# Fitting a minibinder to an arginine-rich site on a blowfly enzyme

A surface that mixes arginines with exposed aromatic rings and prolines poses an awkward chemical problem: a binder must cover the nonpolar parts without leaving the charges deprived of both water and partners. Such a site was the target here, on arylalkylamine N-acetyltransferase-like 2 from Calliphoridae, the blowflies. All structures and binding effects described below came from computation, and none was measured in a laboratory.

The target sequence, possibly one domain of the protein, was: MSADDIVIRVVQPHEYEQVVQFIIDHFYRDEPLCSSEPKVVPGETDRADIMECLKGGTSILAMQIKENGEEELVGVNVGVPKDPSSVDKYFKNAEKEGNTKYGQVLKFLGVANRQADLFNRYGVDKLFYSFMSCVTPTCRGRNLGTRLKEELMALAKKLGYKLVTVDCSSFYSARLCKRMGWDVANFIAYSDYKDENGQVVFPNIPPPHEGLTTLAVRV

The starting minibinder was: MLSNNYFDGEEILEYLEEMKEELVDLFTEDGQEEAYEFLENLVDEFSGLSVEDFFEDAFMLIDKYKERLFKSEEAFEKFKEVLEKLKEEKEKAQ

Predicted structure:
Amino acid sequence: MSADDIVIRVVQPHEYEQVVQFIIDHFYRDEPLCSSEPKVVPGETDRADIMECLKGGTSILAMQIKENGEEELVGVNVGVPKDPSSVDKYFKNAEKEGNTKYGQVLKFLGVANRQADLFNRYGVDKLFYSFMSCVTPTCRGRNLGTRLKEELMALAKKLGYKLVTVDCSSFYSARLCKRMGWDVANFIAYSDYKDENGQVVFPNIPPPHEGLTTLAVRV
Amino acid sequence: MLSNNYFDGEEILEYLEEMKEELVDLFTEDGQEEAYEFLENLVDEFSGLSVEDFFEDAFMLIDKYKERLFKSEEAFEKFKEVLEKLKEEKEKAQ
């Protein structure tokens, strides 16, 4: 049968609830920061935050077309517009979370983005951020990660953005973006990220994941 | 139907599975699961990789983590020879 039974397109409003549930079911289980002990267990706050991102109309999905013409959601890449105030929001949201694993993750993202200094580094006053990406296990091996990111880049360009960025916590997602030709703007090894007592904040990340890689590509 | 240009790594995984009993003694207690997971993830995530890119990443991972994965330097070298043979076979098929 056709090798391309996958349709990749912009998420529509009537699909938002379906996409939220897909991310809840797949992202947190596989993403190294969320899935390592202690695990992040998504709840109603996470659902609301994902929904708010989707309402911007800046996200891509992949649907597998069944023989009867029905569609099955098999991948998502959530895009989020950002401006220079976005770094402070990481730290603000981390404070609201308190001393939880998710709060520690938000603070880490804030540190990484402050170090990357993307707006000054690339000379832009806005950028398009690849926030969450996941593909179902049954459709891995279909190059969907690359295909979703290519469509996200095309959307960003259409919307007038000059820069697309991502923070990759996994070896595999960072390698994917590097092979797509994205610039490495920052890297923080998990072993180097320590609290005020000198203790590694994320000590349970399994190999081959080594750190948080911030990547960027001009579009 | 699949693109004629994409790398299908499932044959590599099948070969390694067939040799599993011969290879199991090369690994530390945790290393057998972890080494196969590295290779499975490369196959699953990067079906568009060339043969060259796949093996570049595979060799890098097993070498970088060899003390964690393999019982000895000799065990690492033996596993590396298996991967080198598979690379040669896949290059001939291209």
């Amino acid at each position: 049968m056709s090798a391309d039974d996958i349709v990749i397109r912009v998420v529509q409003p009537h699909e938002y609830e379906q996409v939220v549930q897909f991310i809840i079911d797949h992202f947190y289980r596989d993403e190294p920061l969320c899935s390592s002990e202690p695990k992040v267990v998504p709840g109603e706050t996470d659902r609301a935050d994902i929904m708010e991102c989707l309402k911007g109309g800046t996200s891509i999905l992949a649907m597998q077309i069944k023989e009867n013409g029905e569609e099955e959601l098999v991948g998502v890449n959530v895009g989020v517009p950002k401006d220079p105030s976005s770094v402070d929001k990481y730290f603000k949201n981390a404070e609201k979370e308190g001393n939880t694993k998710y709060g520690q993750v938000l603070k880490f993202l804030g540190v990484a983005n402050r170090q990357a200094d993307l707006f000054n580094r690339y000379g832009v006053d806005k950028l398009f951020y690849s926030f969450m990406s996941c593909v179902t296990p049954t459709c891995r091996g279909r190059n969907l990660g690359t295909r979703l990111k290519e469509e996200l880049m095309a959307l960003a360009k259409k919307l007038g953005y000059k820069l697309v960025t991502v923070d990759c916590s996994s070896f595999y997602s960072a390698r994917l973006c590097k092979r797509m030709g994205w610039d490495v703007a920052n890297f923080i090894a998990y072993s180097d990220y320590k609290d005020e007592n000198g203790q590694v904040v994320f000590p349970n990340i399994p190999p081959p994941h080594e750190g948080l890689t911030t990547l960027a590509v001009r579009v | 139907m699949l693109s004629n240009n994409y790398f299908d790594g499932e044959e590599i995984l099948e070969y390694l599975e067939e040799m599993k009993e011969e290879l199991v003694d090369l690994f530390t207690e945790d290393g057998q699961e972890e080494a196969y997971e590295f290779l499975e993830n490369l196959v699953d995530e990067f079906s568009g990789l060339s043969v060259e890119d796949f093996f570049e990443d595979a060799f890098m991972l097993i070498d970088k983590y060899k003390e964690r994965l393999f019982k000895s330097e000799e065990a690492f070298e033996k596993f590396k020879e298996v991967l080198e043979k598979l690379k040669e076979e896949k290059e001939k098929a291209q």

The binder had 94 residues, so every residue numbered above 100 here belongs to the target. Binder helix 2 lay against target R140, G141, Y172 and L176, while helix 3 faced F171, R175, R179 and E210. Both reached the loop prolines P207 and P208. A script chose the mutations and applied them to the parent sequence, meaning the best design up to that point.

## The outer helices and the contacts around R179 and P208

The first design combined E11->D in helix 1 with E77->K in helix 4, replacing glutamates that had no lasting contact with the target. It ranked far worse than the starting sequence and could not be placed reliably on the site. The interface contacts offered no explanation.

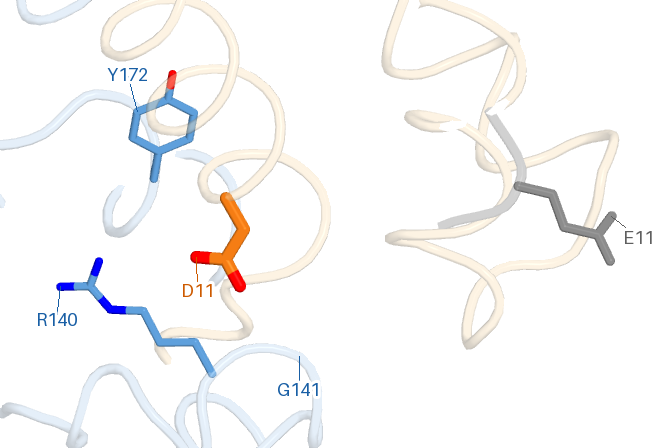
E11->D is overlaid on the parent pose with R140, G141 and Y172, with the old side chain gray, the new one orange and target residues blue. The close-ups each come from a single predicted structure, whose polar contacts are dashed; the description keeps to bonds found in a majority of the models.

L49->A, E56->N and L61->F came next. L49 had rested against target R179, E56 had formed a salt bridge to it, and L61 had touched F171 and P208. Computed binding went down sharply, leaving no dependable model of the complex. Lost charge pairing or crowding at position 61 could have contributed.

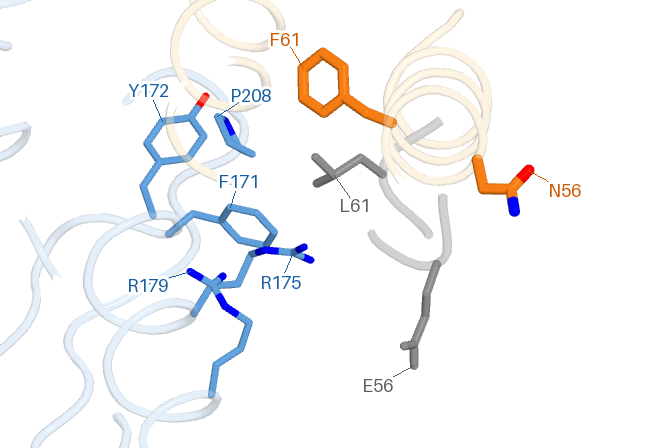
L61->F and E56->N are shown with target F171, R175, R179 and P208.

F38->I replaced a ring lying on both target prolines, while D53->A removed an aspartate that held R179 through packing, a salt bridge and a backbone hydrogen bond. Predicted binding was reduced. I38 only grazed Y172 and P208, A53 hardly reached R179, and L49 lost its packing there. A new salt bridge from binder D44 to R140 apparently did not make up the difference.

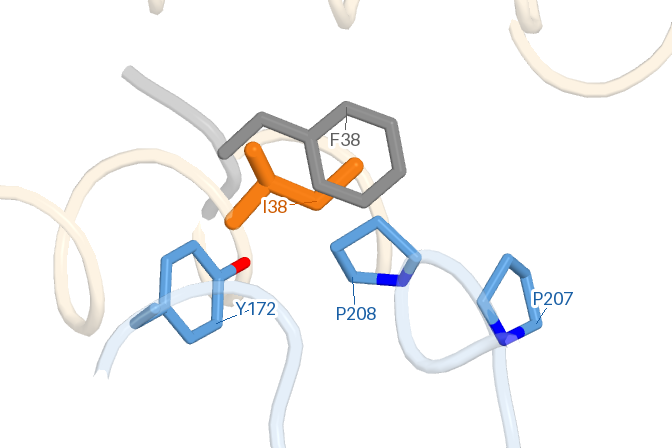
F38->I is shown with target Y172, P207 and P208.

## The Y172 patch and the R140 loop

Another design changed the ring on the prolines (F38->L), the ring against Y172 and L176 (F46->D), and the leucine beside F171 and P208 (L61->W). The set was predicted to destabilize the complex severely, and no trustworthy pose emerged. Burying a carboxylate against nonpolar groups is usually costly, which made D46 one plausible cause.

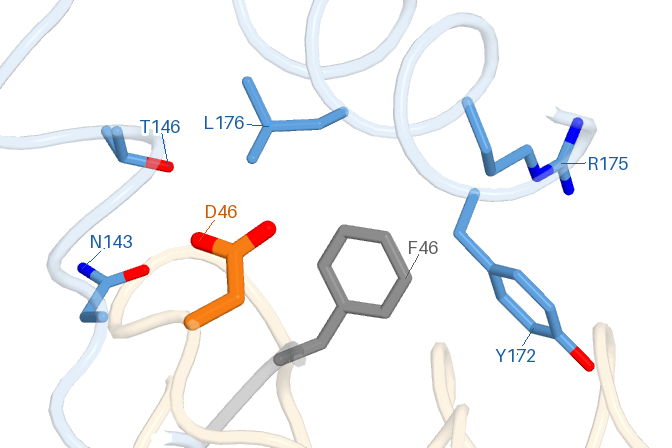
F46->D is overlaid on the parent pose near target Y172, R175 and L176.

L61->W was also paired with S47->T, at a loop serine that had brushed G141, R142 and N143. This design ranked far worse, with its placement uncertain. Tryptophan may have been too large for the space by F171 and P208, although its effect was not isolated.

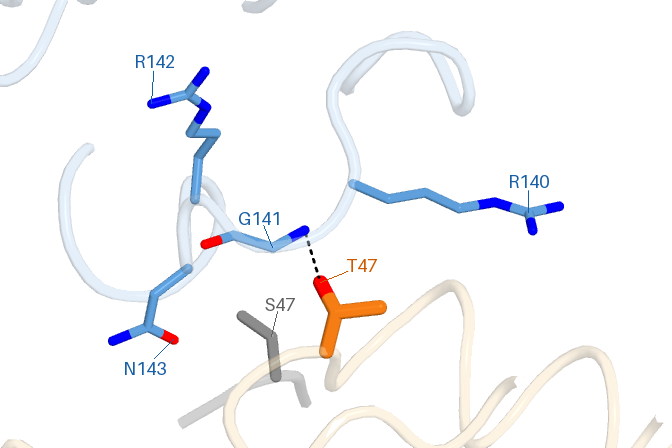
S47->T is shown with target R140, G141, R142 and N143.

D44->E lengthened a residue that lay against R140 and shared a backbone hydrogen bond with G141, and L61->F accompanied it. Predicted binding was greatly reduced, with no reliable pose. Every design with an aromatic residue at 61 had now fared this way, which suggested a size limit.

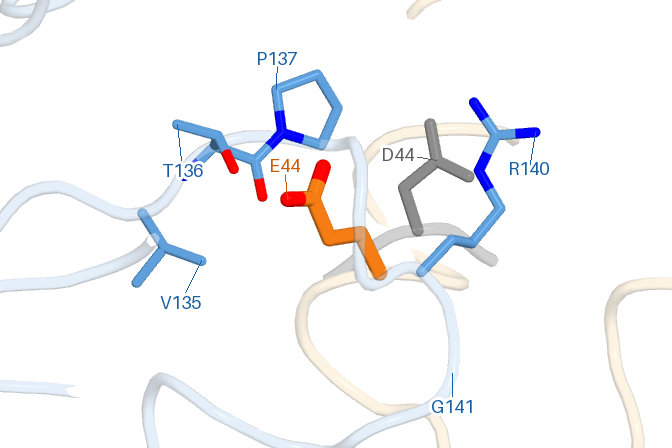
D44->E is shown with target P137, R140 and G141.

N41->L and L42->Y altered neighbors that both leaned on target Y172. They were expected to reduce affinity substantially, and the binding geometry was left unresolved. Losing the amide or enlarging the leucine might have spoiled the fit around that ring.

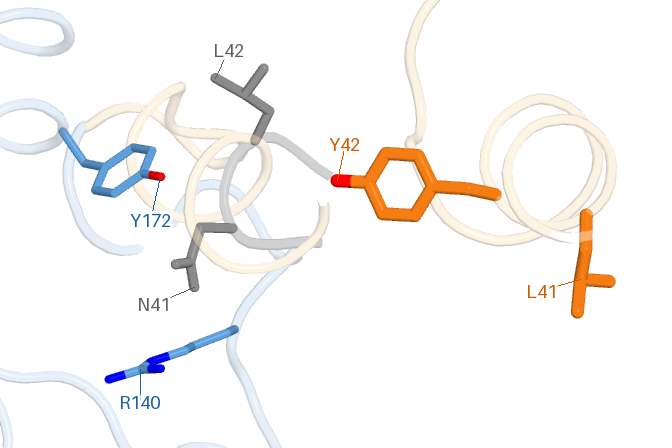
N41->L and L42->Y are overlaid on the parent pose with target R140 and Y172.

## The helical face from F171 to R179 and its flanking loops

E45->L, L49->N and M60->Y were made together. E45 had formed a salt bridge with R140, L49 had lain against R179, and M60 had covered F171. Computed binding went up, and this design became the parent sequence. L45 now packed against R175 and L176, N49 lightly touched N143, and Y60 kept the contact with F171, while binder F46 lost its contact with Y172. Nonpolar burial at 45 may have been worth more than a salt bridge competing with water, and ring pairing at 60 may also have helped, but the contributions could not be separated.

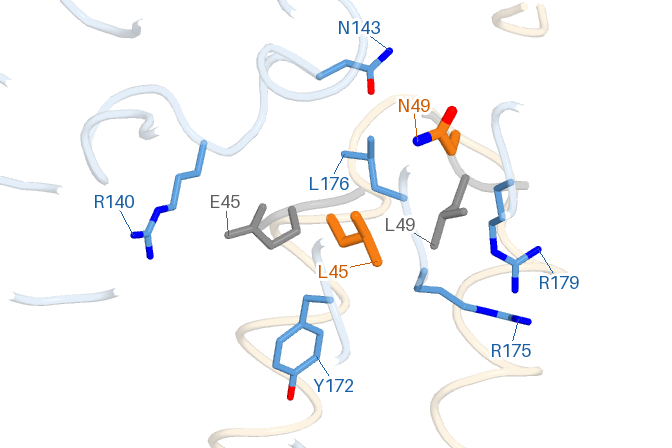
E45->L and L49->N are shown with target R140, N143, R175, L176 and R179.

On this new parent, E37->Y changed a residue at the fringe of Y172, and Y65->F changed one that covered both prolines and had hydrogen-bonded to E210 in the starting complex. The pair ranked worse. Y37 stayed peripheral and F65 kept the proline packing, so the missing hydroxyl was a possible cause, though the contacts did not settle it.

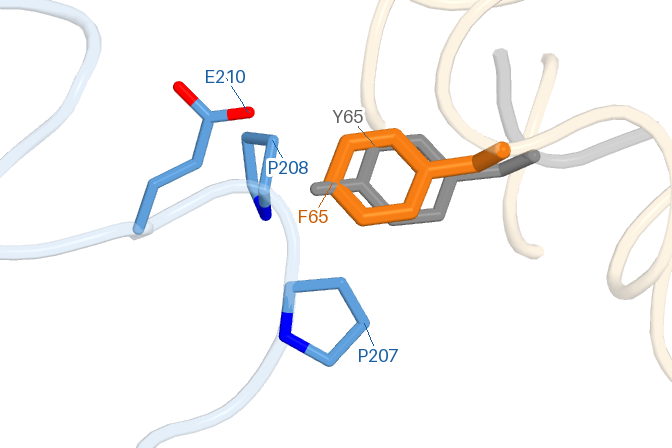
Y65->F is shown with target P207, P208 and E210.

In the binder loop, S47->T and N49->S replaced residues that rested on G141 and skimmed N143, respectively. Predicted binding was essentially unchanged, and the parent was retained. T47 still met G141, and S49 made only a glancing contact with R179. Small polar residues seemed interchangeable here in this background.

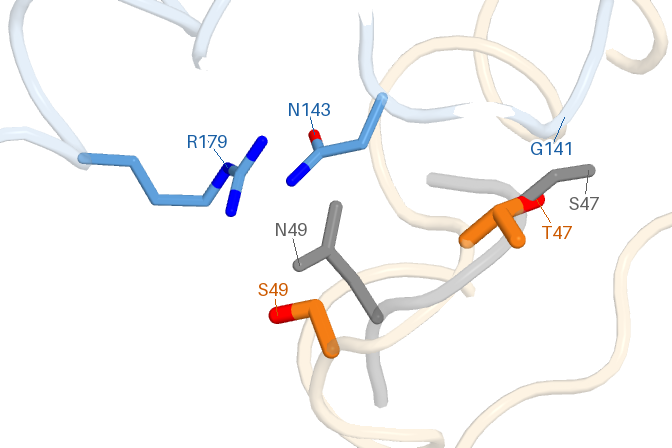
S47->T and N49->S are shown with target G141, N143 and R179.

D57->Y replaced an aspartate that packed and paired its charge with R175, while Y65->N took a ring off the prolines. Computed binding fell steeply. Y57 touched F171 and R175 but could form no salt bridge, and N65 scarcely reached P207. The added packing probably could not repay the loss of charge pairing and proline coverage.

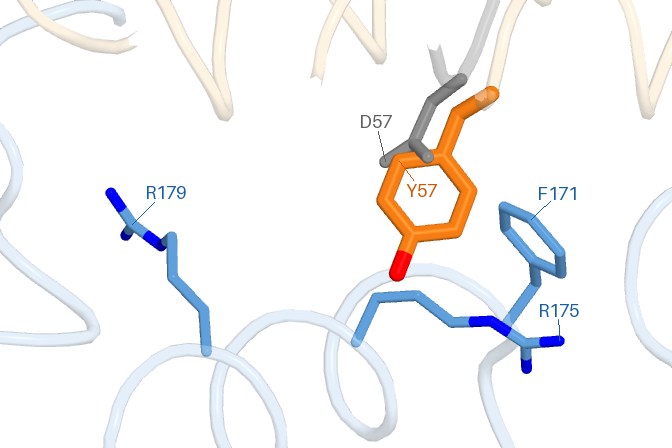
D57->Y is shown with target F171, R175 and R179.

F46->Y and D53->Y both concerned target R179, which in this parent lay against F46 and formed a salt bridge with D53. The pair was predicted to stabilize the complex and was carried forward into the parent sequence. Both tyrosines packed against R179, and Y46 also hydrogen-bonded to it. Nearby, binder N49 settled onto N143 and gained hydrogen bonds to N143 and T146. Arginine has a flat charged group and a nonpolar stem, so tyrosines plausibly suited it, especially with binder E56 still available to balance the charge.

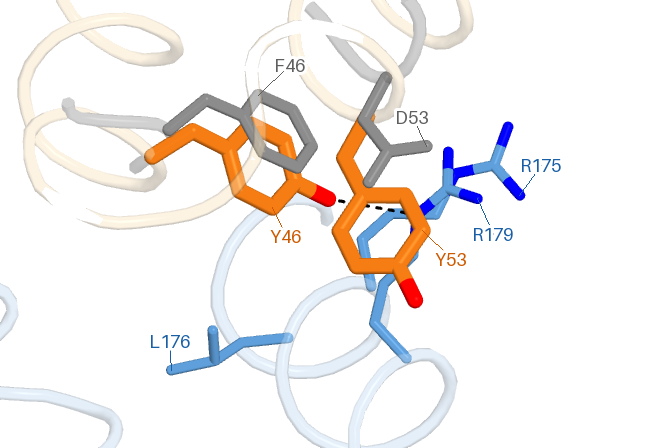
F46->Y and D53->Y are shown with target R175, L176 and R179.

## The proline loop, the central patch and the binder's supporting residues

E37->S changed the glutamate at the edge of Y172, and F38->Y added a hydroxyl to the ring on P207 and P208. The design ranked about level with the parent, which stayed in place. S37 remained marginal and Y38 covered the same prolines, suggesting that either ring could serve.

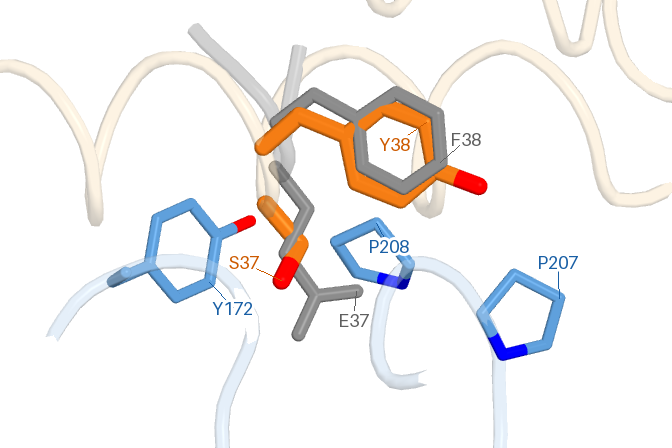
F38->Y and E37->S are shown with target Y172, P207 and P208.

E37->S and F38->Y were then joined by S47->G, at the serine loosely touching G141, R142 and N143. Predicted binding was strongly reduced, and no pose could be trusted. Only the glycine distinguished this design from the preceding one. It probably made the loop too flexible, whereas threonine had been tolerated alongside N49->S.

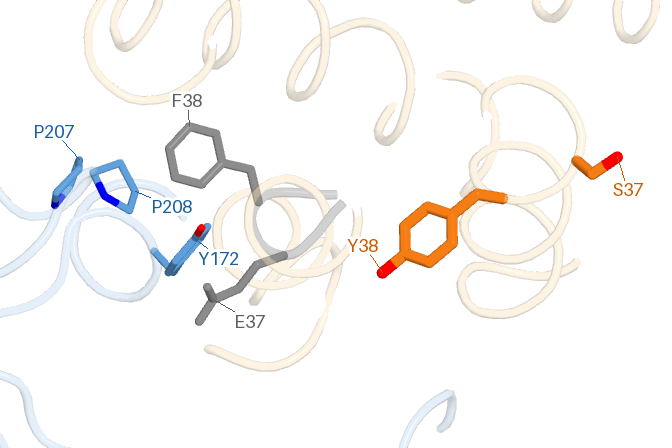
F38->Y and E37->S are overlaid on the parent pose with target Y172, P207 and P208.

The next design carried D44->A, L45->Y and L61->V. D44 had packed and formed a salt bridge with R140, L45 had covered Y172 and L176, and L61 had spanned F171 and P208. These mutations were expected to reduce affinity. A44 touched R140 without the charge pair, Y45 added S173 to the existing contacts, and V61 no longer reached P208. The losses at 44 and 61 may have outweighed any benefit from the larger ring.

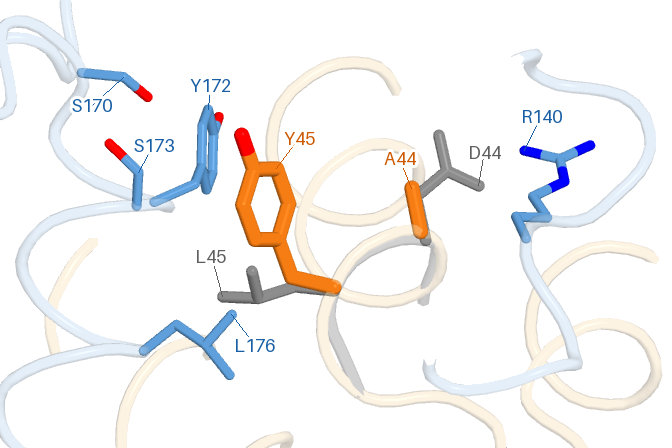
L45->Y and D44->A are shown with target R140, Y172, S173 and L176.

L45->E restored a charge where leucine had met Y172 and L176. It came with Y15->K and I62->V, at positions with no persistent target contact. Computed binding dropped far below the parent's, without a credible pose. Glutamate likely suited this patch poorly, but the starting design had docked with E45, so disturbance of the binder's fold by the other mutations was also possible.

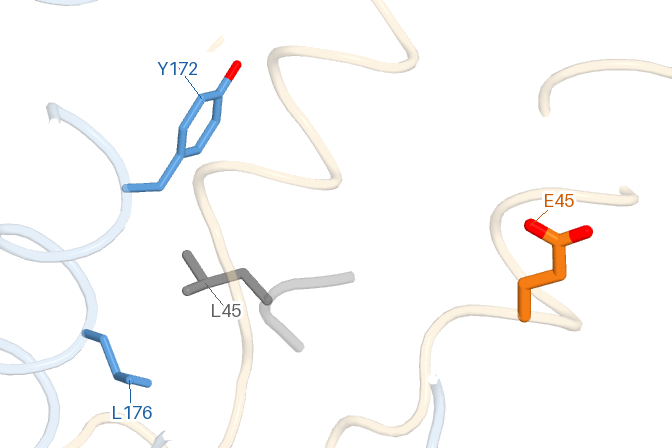
L45->E is overlaid on the parent pose with target Y172 and L176.

F38->Y, at the proline contact, was combined with V51->A, at a helix 3 position that did not regularly touch the target. The pair was predicted to destabilize the complex greatly. The binder adopted a different pose in which neither residue held a steady contact. Since Y38 had been tolerated alongside S37, suspicion fell on the loss of V51, which may have supported the fold.

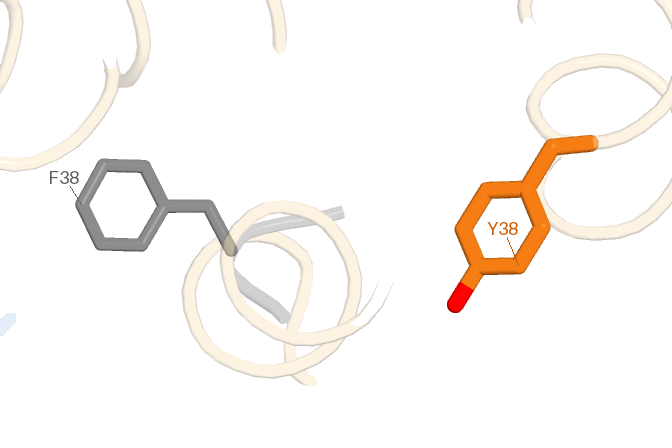
F38->Y is shown with the parent binder overlaid on the new pose and no target residue near enough to draw.

E37->P put proline into helix 2 where glutamate had grazed Y172, and Y53->R replaced a ring lying against R179. This design ranked far worse. P37 still grazed Y172, but R53 had no stable target contact, and binder N49 lost its packing on N143 and its hydrogen bond to T146. Repulsion between the arginines and helix distortion by proline were both plausible.

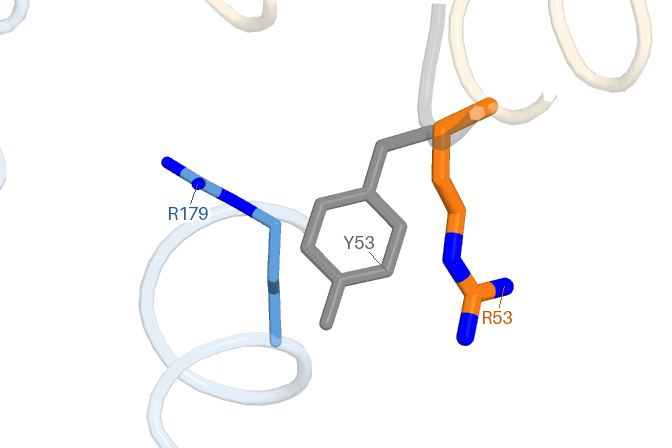
Y53->R is shown with target R179.

## The whole interface

The best design carried E45->L, F46->Y, L49->N, D53->Y and M60->Y. It ranked far better than the start, and its interface was predicted with confidence.

Its sequence was: MLSNNYFDGEEILEYLEEMKEELVDLFTEDGQEEAYEFLENLVDLYSGNSVEYFFEDAFYLIDKYKERLFKSEEAFEKFKEVLEKLKEEKEKAQ

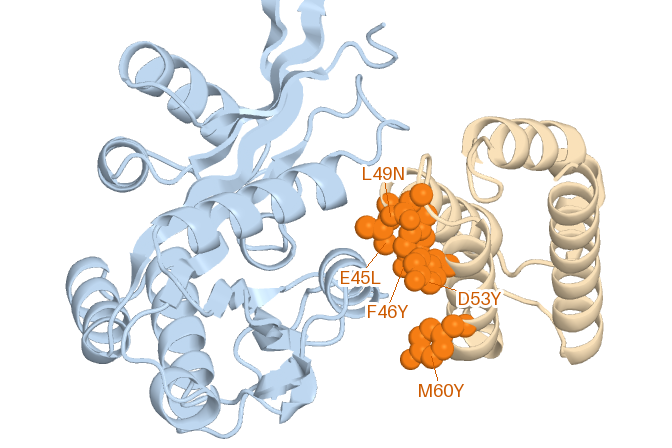
The final complex is shown with the target pale blue, the binder pale orange and side chains that differ from the start as orange spheres.

The predictions favored a binder that covered the target's nonpolar groups with side chains of fitting size. L42 and L45 lay on the Y172 and L176 patch, where N41 added a hydrogen bond to Y172. Y60 met F171, a medium-sized L61 spanned F171 and P208, and aromatic rings at 38 and 65 covered the prolines, with R68 also against P207.

Around that center, the favored design matched charges, pairing D44 with R140, D57 with R175 and R179, E56 with R179, and K64 with E210. Tyrosines at 46 and 53 packed against R179, while hydrogen bonds linked N49 to N143 and T146, and Y65 to E210.

The predictions disfavored glycine at 47. With less certainty, because the mutations came in groups, they also argued against aromatic bulk at 61, acids at 45 or 46, arginine at 53, proline in helix 2, and removal of the acid at 57 or the rings at 38 and 65. They also suggested caution with residues such as V51 that made no steady contact with the target.